Mutating an antibody Fv against the bacterial protein SSA_0709

An arginine stands out on one helix of the bacterial UPF0213 protein SSA_0709, where the starting antibody's third heavy-chain loop, CDR-H3, meets it with acidic, aromatic and basic side chains. Around it the target presents lysines and a strand with accessible backbone.

Target sequence: MENKAYMYVLECGDGSLYTGYTTDVQARLKKHQAGKGAKYTRARLPVTLLYQEEHPSKPAAMSAEALFKKKTRQAKLAYIKERTQNA

Starting Fv: VH: QVQLQQSGPRLVRPSQTLSLTCAISGDSESAEYGQWSWIRQSPSRGLEWLGRTQLRGLLENKYAVSVESRITVNPDTSRNQFTLQLNSVTPEDTALYYCARPFFSDDDEPEDSYWGQGTLVTVSS VL: QSALTQPASVSGSPGQSITISCTGTSSDVVGYDVVHWYQQHPDKAPKVLLYEVNKRVSGVSSRFSGSKSGNTASLTISGLQAEDQADYHCQSFFYYRPPVFGGGTKLTVL

A model of the two together, with the target as the first chain:
């Protein structure tokens, strides 16, 4: 378990969801909020962190990200609610 | 698969407060995490976005500059509702008012917007 | 307030192509590629046709296309049909600003 990684979900200023992965969620969030994270999120500031989950490796987090992106919005939000209970 | 139902008076006198309610039903997850807006439409001004709230979430309410001194949008999470209050109305506030979940695309998957039925509010003495 | 300017009306005959412009007062309004186009038939709420300048929502005919140049976004309808007669609204979203709608364009099919 050398490098933990995270799948994370942002809520953008237009209400859209953006899914990514990173090794450091807070650093990545600051980059997005500064308009330096991605073209998608830069156009839709402000962004807030809606959800994150830890994985034992980057490949695992990337796989989680890819599977999450395929979900419908309803399924994405249900997934987040189930895993946080209070989101 | 979200449905928006509007309620409220259709006639309001000048200087009074316009109050409308929007009830959200259907997908409970979308209701909790949505950004919910009030938008009005008139022949002279077209569509005007007025403001938004969240039932749950971290973003502050946001309002259009043109009305920000007079508007409040209040969430009611326990009833899955949100309200519009527009103070000190004039005849220029006469419009068709909609509540809506605006359009967006999640991770490149577009989501349709959802709109209430609309409420034509007349501001007249 | 960043006004988005649309022509008040446009007309065309069946089979023709027409274009509706949406011009911002600042290049920053259109330069972030978050411009959406809505179609609104009488007595109905608007429905999105195009998002992010040129992407069609599922089920929207390829007769509808979008483009952007400078601070102007354009909606083009080719092969104009009677059911295309409606109001068309552009909407832009910009960095920390509320969403802004254009004034709307009434399309008449002659």
């Amino acid at each position: 378990m050398e490098n933990k990684a995270y799948m994370y979900v942002l809520e953008c200023g237009d209400g859209s969801l953006y899914t990514g992965y990173t090794t450091d969620v807070q650093a990545r969030l600051k980059k997005h909020q500064a308009g330096k994270g991605a073209k998608y999120t830069r156009a839709r500031l402000p962004v807030t962190l809606l959800y994150q989950e830890e994985h034992p490796s980057k490949p695992a987090a990337m796989s989680a990200e890819a599977l999450f992106k395929k979900k419908t919005r309803q399924a994405k939000l249900a997934y987040i609610k189930e895993r946080t209970q209070n989101a | 698969q979200v449905q928006l139902q509007q309620s409220g008076p259709r006639l309001v006198r000048p200087s009074q407060t316009l109050s409308l309610t929007c009830a959200i039903s259907g997908d409970s997850e979308s209701a909790e995490y949505g950004q919910w807006s009030w938008i009005r439409q008139s022949p002279s001004r077209g569509l005007e976005w007025l403001g938004r709230t969240q039932l749950r979430g971290l973003l502050e309410n946001k309002y259009a500059v043109s009305v920000e001194s007079r508007i409040t949008v209040n969430p009611d999470t326990s009833r899955n509702q949100f309200t519009l209050q527009l103070n000190s109305v004039t005849p220029e506030d006469t419009a068709l008012y909609y509540c809506a979940r605006p359009f967006f695309s999640d991770d490149d998957e577009p989501e349709d917007s959802y709109w209430g039925q609309g409420t034509l509010v007349t501001v007249s003495s | 307030q960043s006004a988005l300017t649309q022509p008040a009306s446009v007309s065309g005959s069946p089979g023709q192509s027409i274009t509706i412009s949406c011009t911002g007062t600042s290049s920053d309004v259109v330069g972030y590629d978050v411009v959406h186009w809505y179609q609104q038939h009488p007595d109905k709420a608007p429905k999105v046709l195009l998002y992010e300048v040129n992407k069609r929502v599922s089920g929207v005919s390829s007769r509808f296309s979008g483009s952007k140049s400078g601070n102007t976004a354009s909606l083009t309808i080719s092969g104009l049909q009677a059911e295309d007669q409606a109001d068309y609204h552009c909407q832009s979203f910009f960095y920390y600003r509320p969403p802004v709608f254009g004034g709307g364009t009434k399309l008449t099919v002659l």

Residues are numbered sequentially along each chain, not by an antibody convention. Every structure and every effect on binding described here comes from computation, not experiment. Each trial mutates the running best, initially the starting Fv.

Trial 1. Heavy-chain Asp106Lys is likely a large setback. In CDR-H3, the aspartate forms a salt bridge with the target's Arg73 and a hydrogen bond to its Leu17 backbone. The variant cannot be placed reliably on the target. Lysine reverses the charge beside Arg73 and cannot accept a hydrogen bond, which plausibly explains the loss.

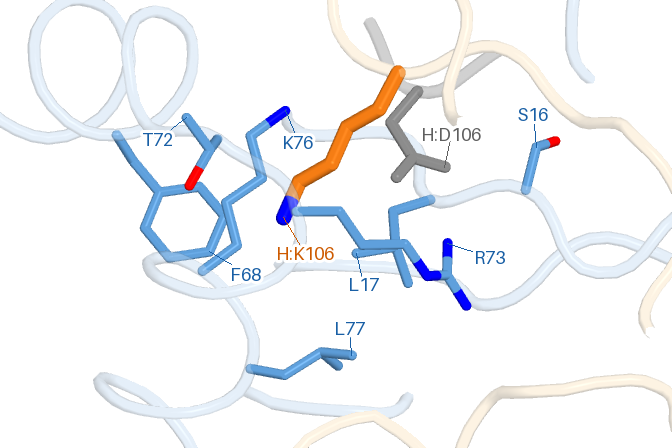
Heavy-chain Asp106Lys is overlaid on the earlier pose near target Leu17 and Arg73, with the old side chain gray, the new one orange and target residues blue. Dashes in these pictures mark polar contacts in a single prediction; a bond that most other predictions lack is treated as absent in the text.

Trial 2. For the variant with heavy-chain Asp27Leu and light-chain Val34Asp, predicted affinity declines steeply. Asp27 in CDR-H1 rests against target Gln74, and Val34 in CDR-L1 against target Ala43 and Arg44. No dependable pose emerges. Partly burying a charge in place of valine may be costly even near an arginine, but either mutation could be responsible.

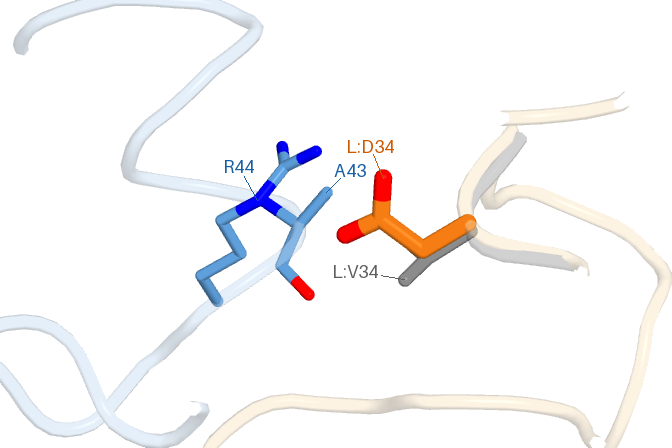
Light-chain Val34Asp is overlaid on the earlier pose beside target Ala43 and Arg44.

Trial 3. Heavy-chain Phe104Pro and Asp107Pro are predicted to render the binder far less potent at binding the target. Phe104 lies against target Gly15, Ser16 and Arg73. Asp107 pairs backbone to backbone with target Leu17, hydrogen-bonds to its Thr19 and forms a salt bridge with its Lys76. The new arrangement is uncertain, but proline lacks both a charge and a backbone NH, and either substitution could distort CDR-H3.

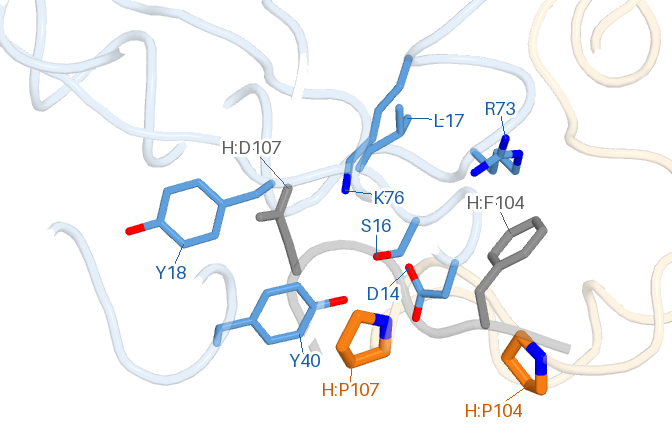
Heavy-chain Phe104Pro and Asp107Pro are overlaid on the earlier pose near target Ser16, Leu17, Arg73 and Lys76.

Trial 4. If the binder takes on heavy-chain Leu59Gln and Phe104Lys, its engagement with the target will likely be impaired. Leu59 in CDR-H2 touches target Thr48, while Phe104 leans on target Arg73. Both become polar, and the model settles on no clear pose. A lysine might repel that arginine, though the two effects cannot be separated.

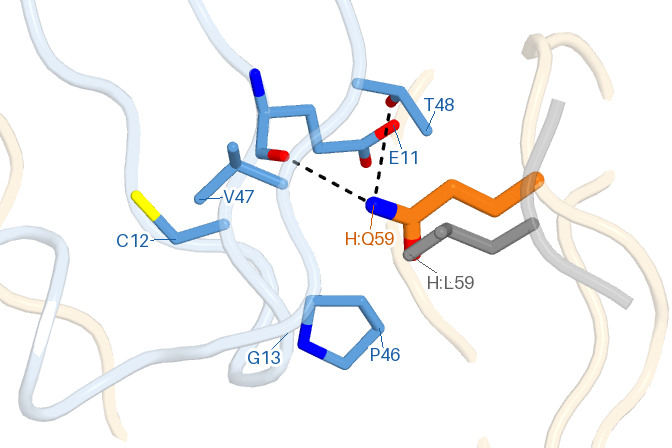
Heavy-chain Leu59Gln is shown near target Glu11, Pro46 and Thr48.

Trial 5. Swapped into the running best, heavy-chain Tyr33Asn and Asp106Ile severely impair predicted binding. Tyr33 in CDR-H1 sits on target Leu50 and Leu77, a nonpolar patch that a small amide probably covers poorly. Isoleucine, meanwhile, cannot reproduce the salt bridge from Asp106 to target Arg73. Both explanations are inferences, since the variant has no trustworthy pose.

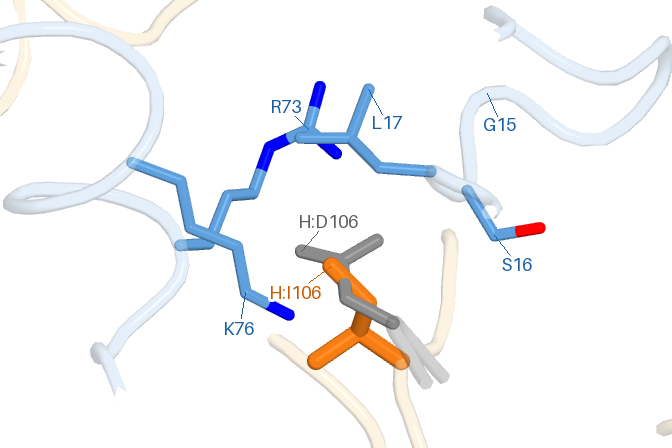
Heavy-chain Asp106Ile is shown with target Leu17, Arg73 and Lys76.

Trial 6. Light-chain Glu52Tyr is likely a wash. This CDR-L2 position trades a salt bridge with target Arg44 for packing against the same residue. Heavy-chain Tyr33 exchanges contact with target Leu50 for Lys81, and heavy-chain Gln35 and Gln54 lose hydrogen bonds. An aromatic ring can lie favorably against arginine, which may offset the losses. The mutation is not kept.

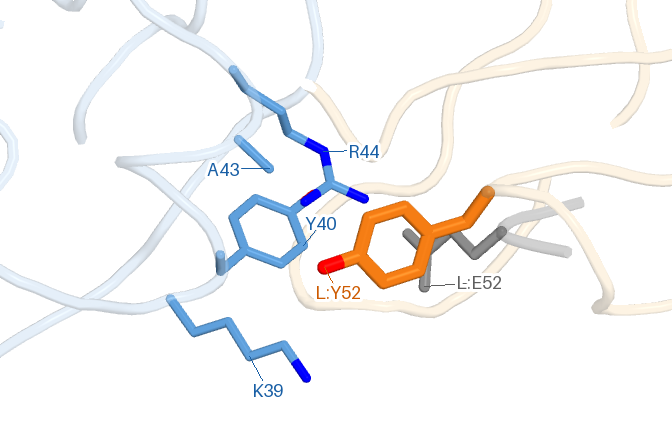
Light-chain Glu52Tyr is shown beside target Lys39, Tyr40 and Arg44.

Trial 7. With heavy-chain Asp107Glu and light-chain Glu52Trp, computed affinity declines sharply. The original acids pair with target Lys76 and Arg44, respectively, and the new contacts are unresolved. Glutamate keeps the charge of Asp107, but its extra methylene may spoil the hydrogen bonding to target Thr19. Tryptophan could also be too bulky where tyrosine is tolerated.

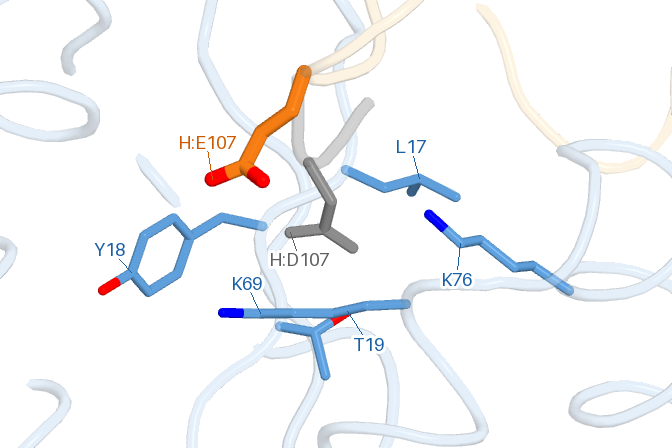
Heavy-chain Asp107Glu is overlaid on the earlier pose near target Thr19, Lys69 and Lys76.

Trial 8. Heavy-chain Tyr33Asn and Arg52Ala are expected to make the binder much less potent. The first removes the ring lying on target Leu50 and Leu77. The second removes the CDR-H2 side chain that hydrogen-bonds to the backbone of target Gly13. No reliable complex results. Asparagine again accompanies a loss, but it again has a partner that could account for it.

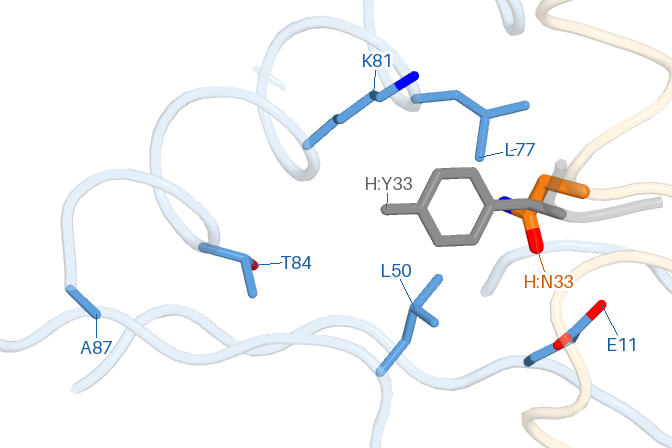
Heavy-chain Tyr33Asn is shown with target Leu50, Leu77 and Lys81.

Trial 9. If the binder takes on heavy-chain Phe103His, its hold on the target will likely weaken. Phe103 makes no consistent target contact, and the variant's placement is uncertain, so contacts do not explain the result. The phenylalanine may help support the shape of CDR-H3.

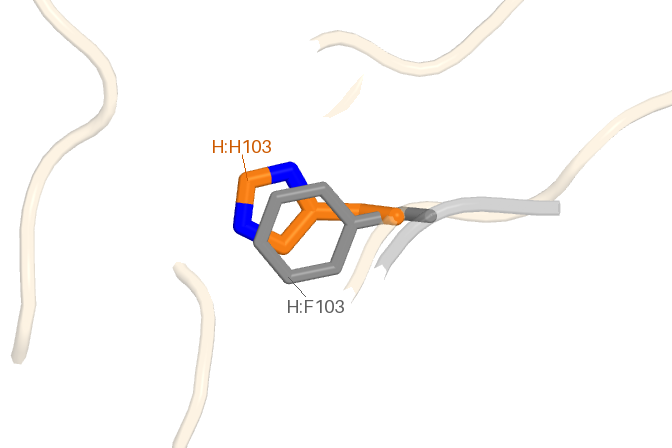
Heavy-chain Phe103His is shown with no target residue near enough to draw.

Trial 10. Introduced into the running best, heavy-chain Asp106His impairs modelled binding. No convincing pose is found. Histidine is mostly neutral and cannot replace the salt bridge to target Arg73. The penalty is smaller than with lysine, consistent with losing an attraction without adding a full repulsion.

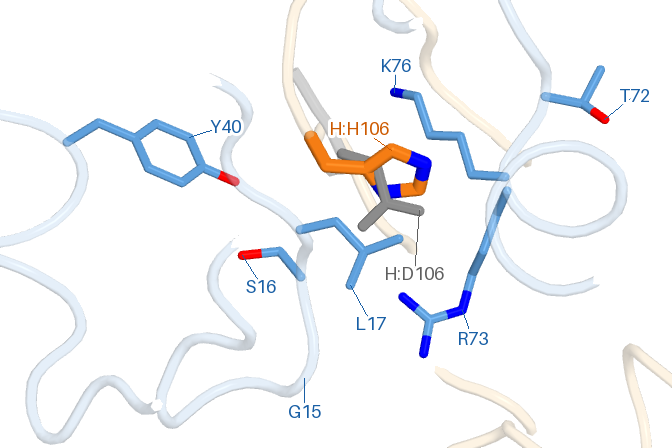
Heavy-chain Asp106His is shown near target Ser16, Leu17 and Arg73.

Trial 11. Heavy-chain Tyr33Phe with light-chain Val34Thr is likely a wash. Phenylalanine keeps the tyrosine's packing on target Leu50 and Leu77, suggesting that the hydroxyl is dispensable. Threonine resembles valine in shape but only grazes target Ala43 and Arg44. The starting Fv remains the running best.

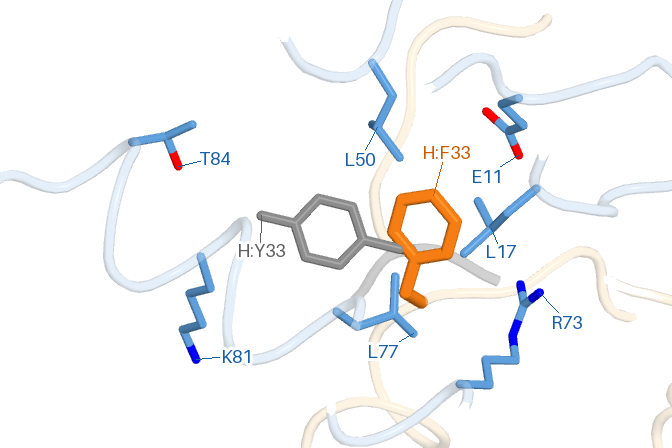
Heavy-chain Tyr33Phe is shown with target Leu50, Leu77 and Lys81.

Trial 12. For the variant with heavy-chain Tyr33Met and Phe104Ile, predicted affinity improves greatly. Each new side chain keeps its predecessor's partners: Met33 lies on target Leu50 and Leu77, and Ile104 on target Gly15, Ser16 and Arg73. Heavy-chain Ser105 also gains a hydrogen bond from its backbone to target Ser16. Trading rings for slimmer nonpolar groups may let the loops seat better, although neither mutation can be credited alone. Both enter the running best.

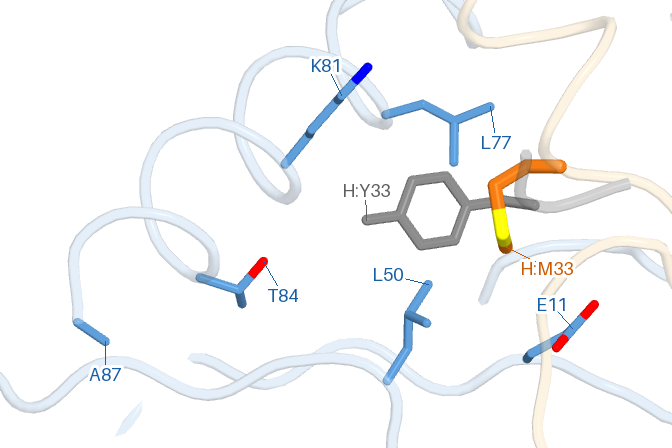
Heavy-chain Tyr33Met is shown near target Leu50, Leu77 and Lys81.

Trial 13. Heavy-chain Asp107Leu renders the binder far less potent in the prediction. Leucine branches like aspartate but offers neither hydrogen bonds to target Thr19 nor a charge for target Lys76, and the variant lacks a credible pose. Because this mutation comes alone, it points more directly than the earlier pairs to the value of the carboxylate.

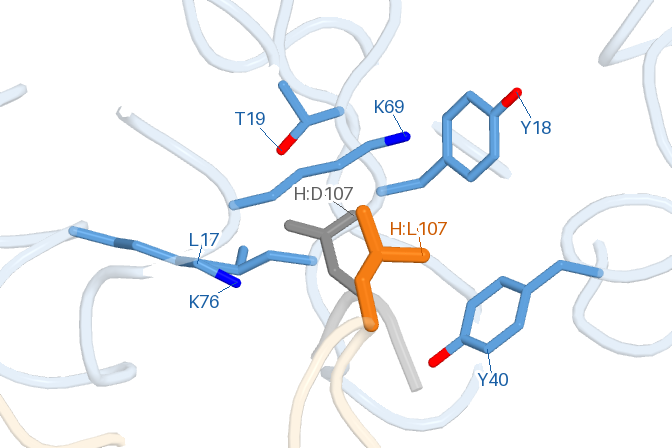
Heavy-chain Asp107Leu is shown with target Tyr18, Thr19 and Lys76.

Trial 14. If the binder takes on heavy-chain Glu29Phe and Gln35Met, its engagement will likely be badly impaired. In CDR-H1, position 29 leaves target Leu77 and Ala78 for Gln74. Position 35 gives up its hydrogen bond to the target's Cys12 backbone and its packing on Gly15, and merely brushes target Glu11 and Arg73. Other contacts shift too, with heavy-chain Asp27, Met33 and Gln54 losing partners. The loop may be displaced in a way that new packing elsewhere cannot repay. Neither mutation is kept.

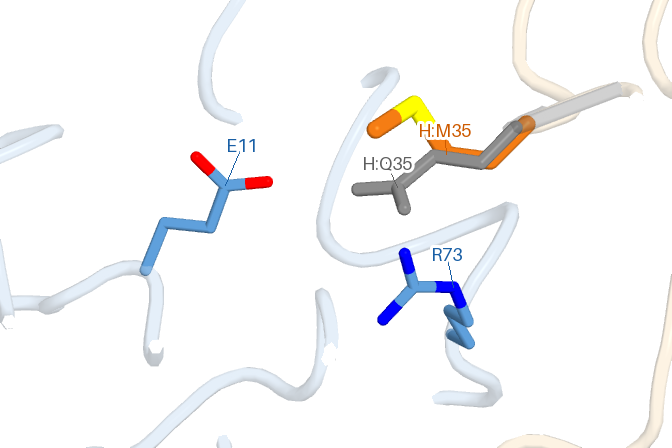
Heavy-chain Gln35Met is shown near target Glu11 and Arg73, with the earlier binder overlaid on the new pose.

Trial 15. Swapped into the running best, heavy-chain Ser105Val and light-chain Tyr95Arg boost predicted binding. Val105 keeps the backbone hydrogen bond to target Tyr40 but drops that to target Ser16, so the latter seems inessential. In CDR-L3, Arg95 retains contact with target Leu45 and reaches target Arg42, which light-chain Tyr32 releases. Heavy-chain Asp108 also loses contact with target Tyr40. These exchanges do not clearly explain the gain, though valine's preference for an extended backbone might steady CDR-H3. Both mutations are carried forward.

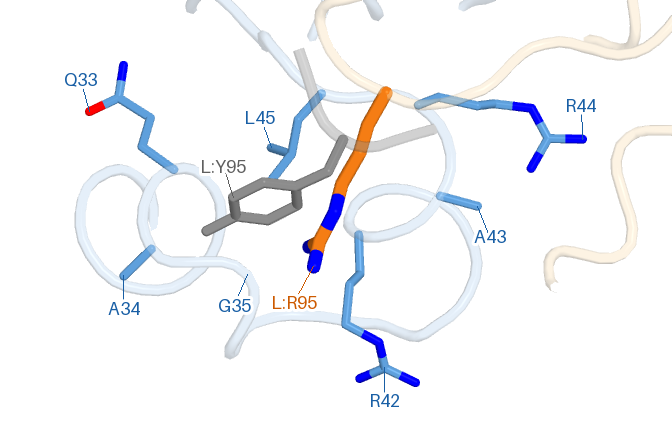
Light-chain Tyr95Arg is shown beside target Arg42, Ala43 and Leu45.

Trial 16. Light-chain Val34Thr alone likely makes no real difference. Valine's packing on target Arg44 gives way to glancing contact with that residue and the adjacent Ala43. Nearby, a backbone hydrogen bond between light-chain Tyr96 and target Leu45 is replaced by one between light-chain Arg95 and target Ala43. The changes appear to balance, and valine stays.

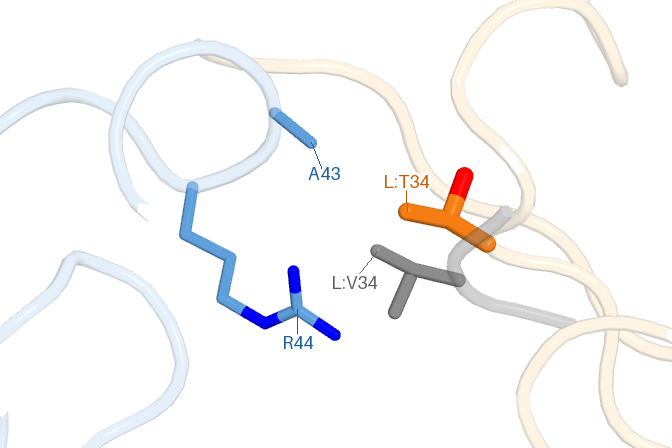
Light-chain Val34Thr is shown with target Ala43 and Arg44.

Trial 17. For the heavy-chain Gln54Arg variant, computed affinity improves. The CDR-H2 glutamine hydrogen-bonds to target Glu11, whereas arginine hardly touches it, and heavy-chain Met33 loses contact with target Leu50. Direct contacts therefore do not explain the gain. Longer-range attraction to Glu11 is possible, but no salt bridge is modelled. The mutation is kept.

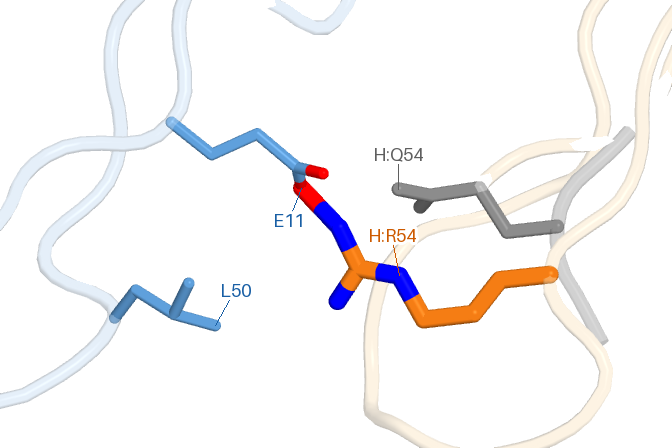
Heavy-chain Gln54Arg is shown near target Glu11 and Leu50.

The best design overall carries heavy-chain Tyr33Met, Gln54Arg, Phe104Ile and Ser105Val, plus light-chain Tyr95Arg. It is predicted to bind far better than the starting Fv, and its interface is modelled with confidence.

Final Fv: VH: QVQLQQSGPRLVRPSQTLSLTCAISGDSESAEMGQWSWIRQSPSRGLEWLGRTRLRGLLENKYAVSVESRITVNPDTSRNQFTLQLNSVTPEDTALYYCARPFIVDDDEPEDSYWGQGTLVTVSS VL: QSALTQPASVSGSPGQSITISCTGTSSDVVGYDVVHWYQQHPDKAPKVLLYEVNKRVSGVSSRFSGSKSGNTASLTISGLQAEDQADYHCQSFFRYRPPVFGGGTKLTVL

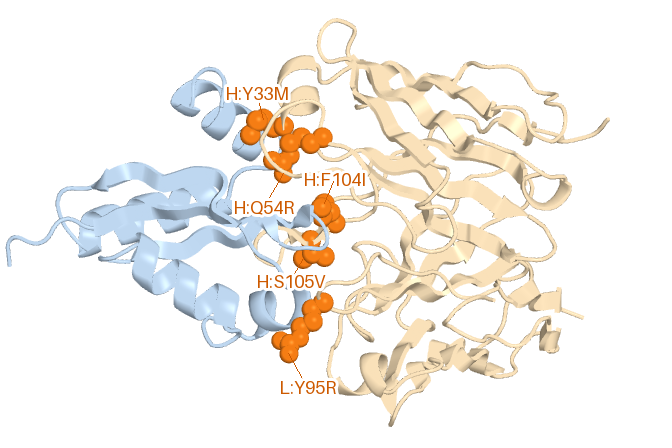
The whole final complex is shown with the target pale blue, the binder pale orange and side chains that differ from the start as orange spheres.

Against this target, the predictions favor an acidic CDR-H3 laid along the strand around target Leu17. Heavy-chain Asp106 pairs with target Arg73, and heavy-chain Asp107 with target Thr19 and Lys76. Every variant that replaces either aspartate fares worse. Around them, the predictions favor nonpolar heavy-chain residues: phenylalanine at 103, and the combination of isoleucine at 104 with methionine at 33, the latter resting on target Leu77 and Lys81. They also prefer arginine at heavy-chain 54, near target Glu11, and heavy-chain Val105 together with light-chain Arg95.

The light chain covers the target from Lys39 to Pro46 and appears more forgiving, accepting threonine at its position 34 or tyrosine at 52 without predicted gain. The clearest things to avoid are removing either CDR-H3 aspartate at 106 or 107 and assuming that a loop residue without target contacts is free to change. On the weaker evidence of paired mutations, the predictions also disfavor proline or lysine at heavy-chain 104, asparagine at heavy-chain 33, aspartate at light-chain 34, and loss of the hydrogen-bonding side chains of heavy-chain Gln35 and Arg52.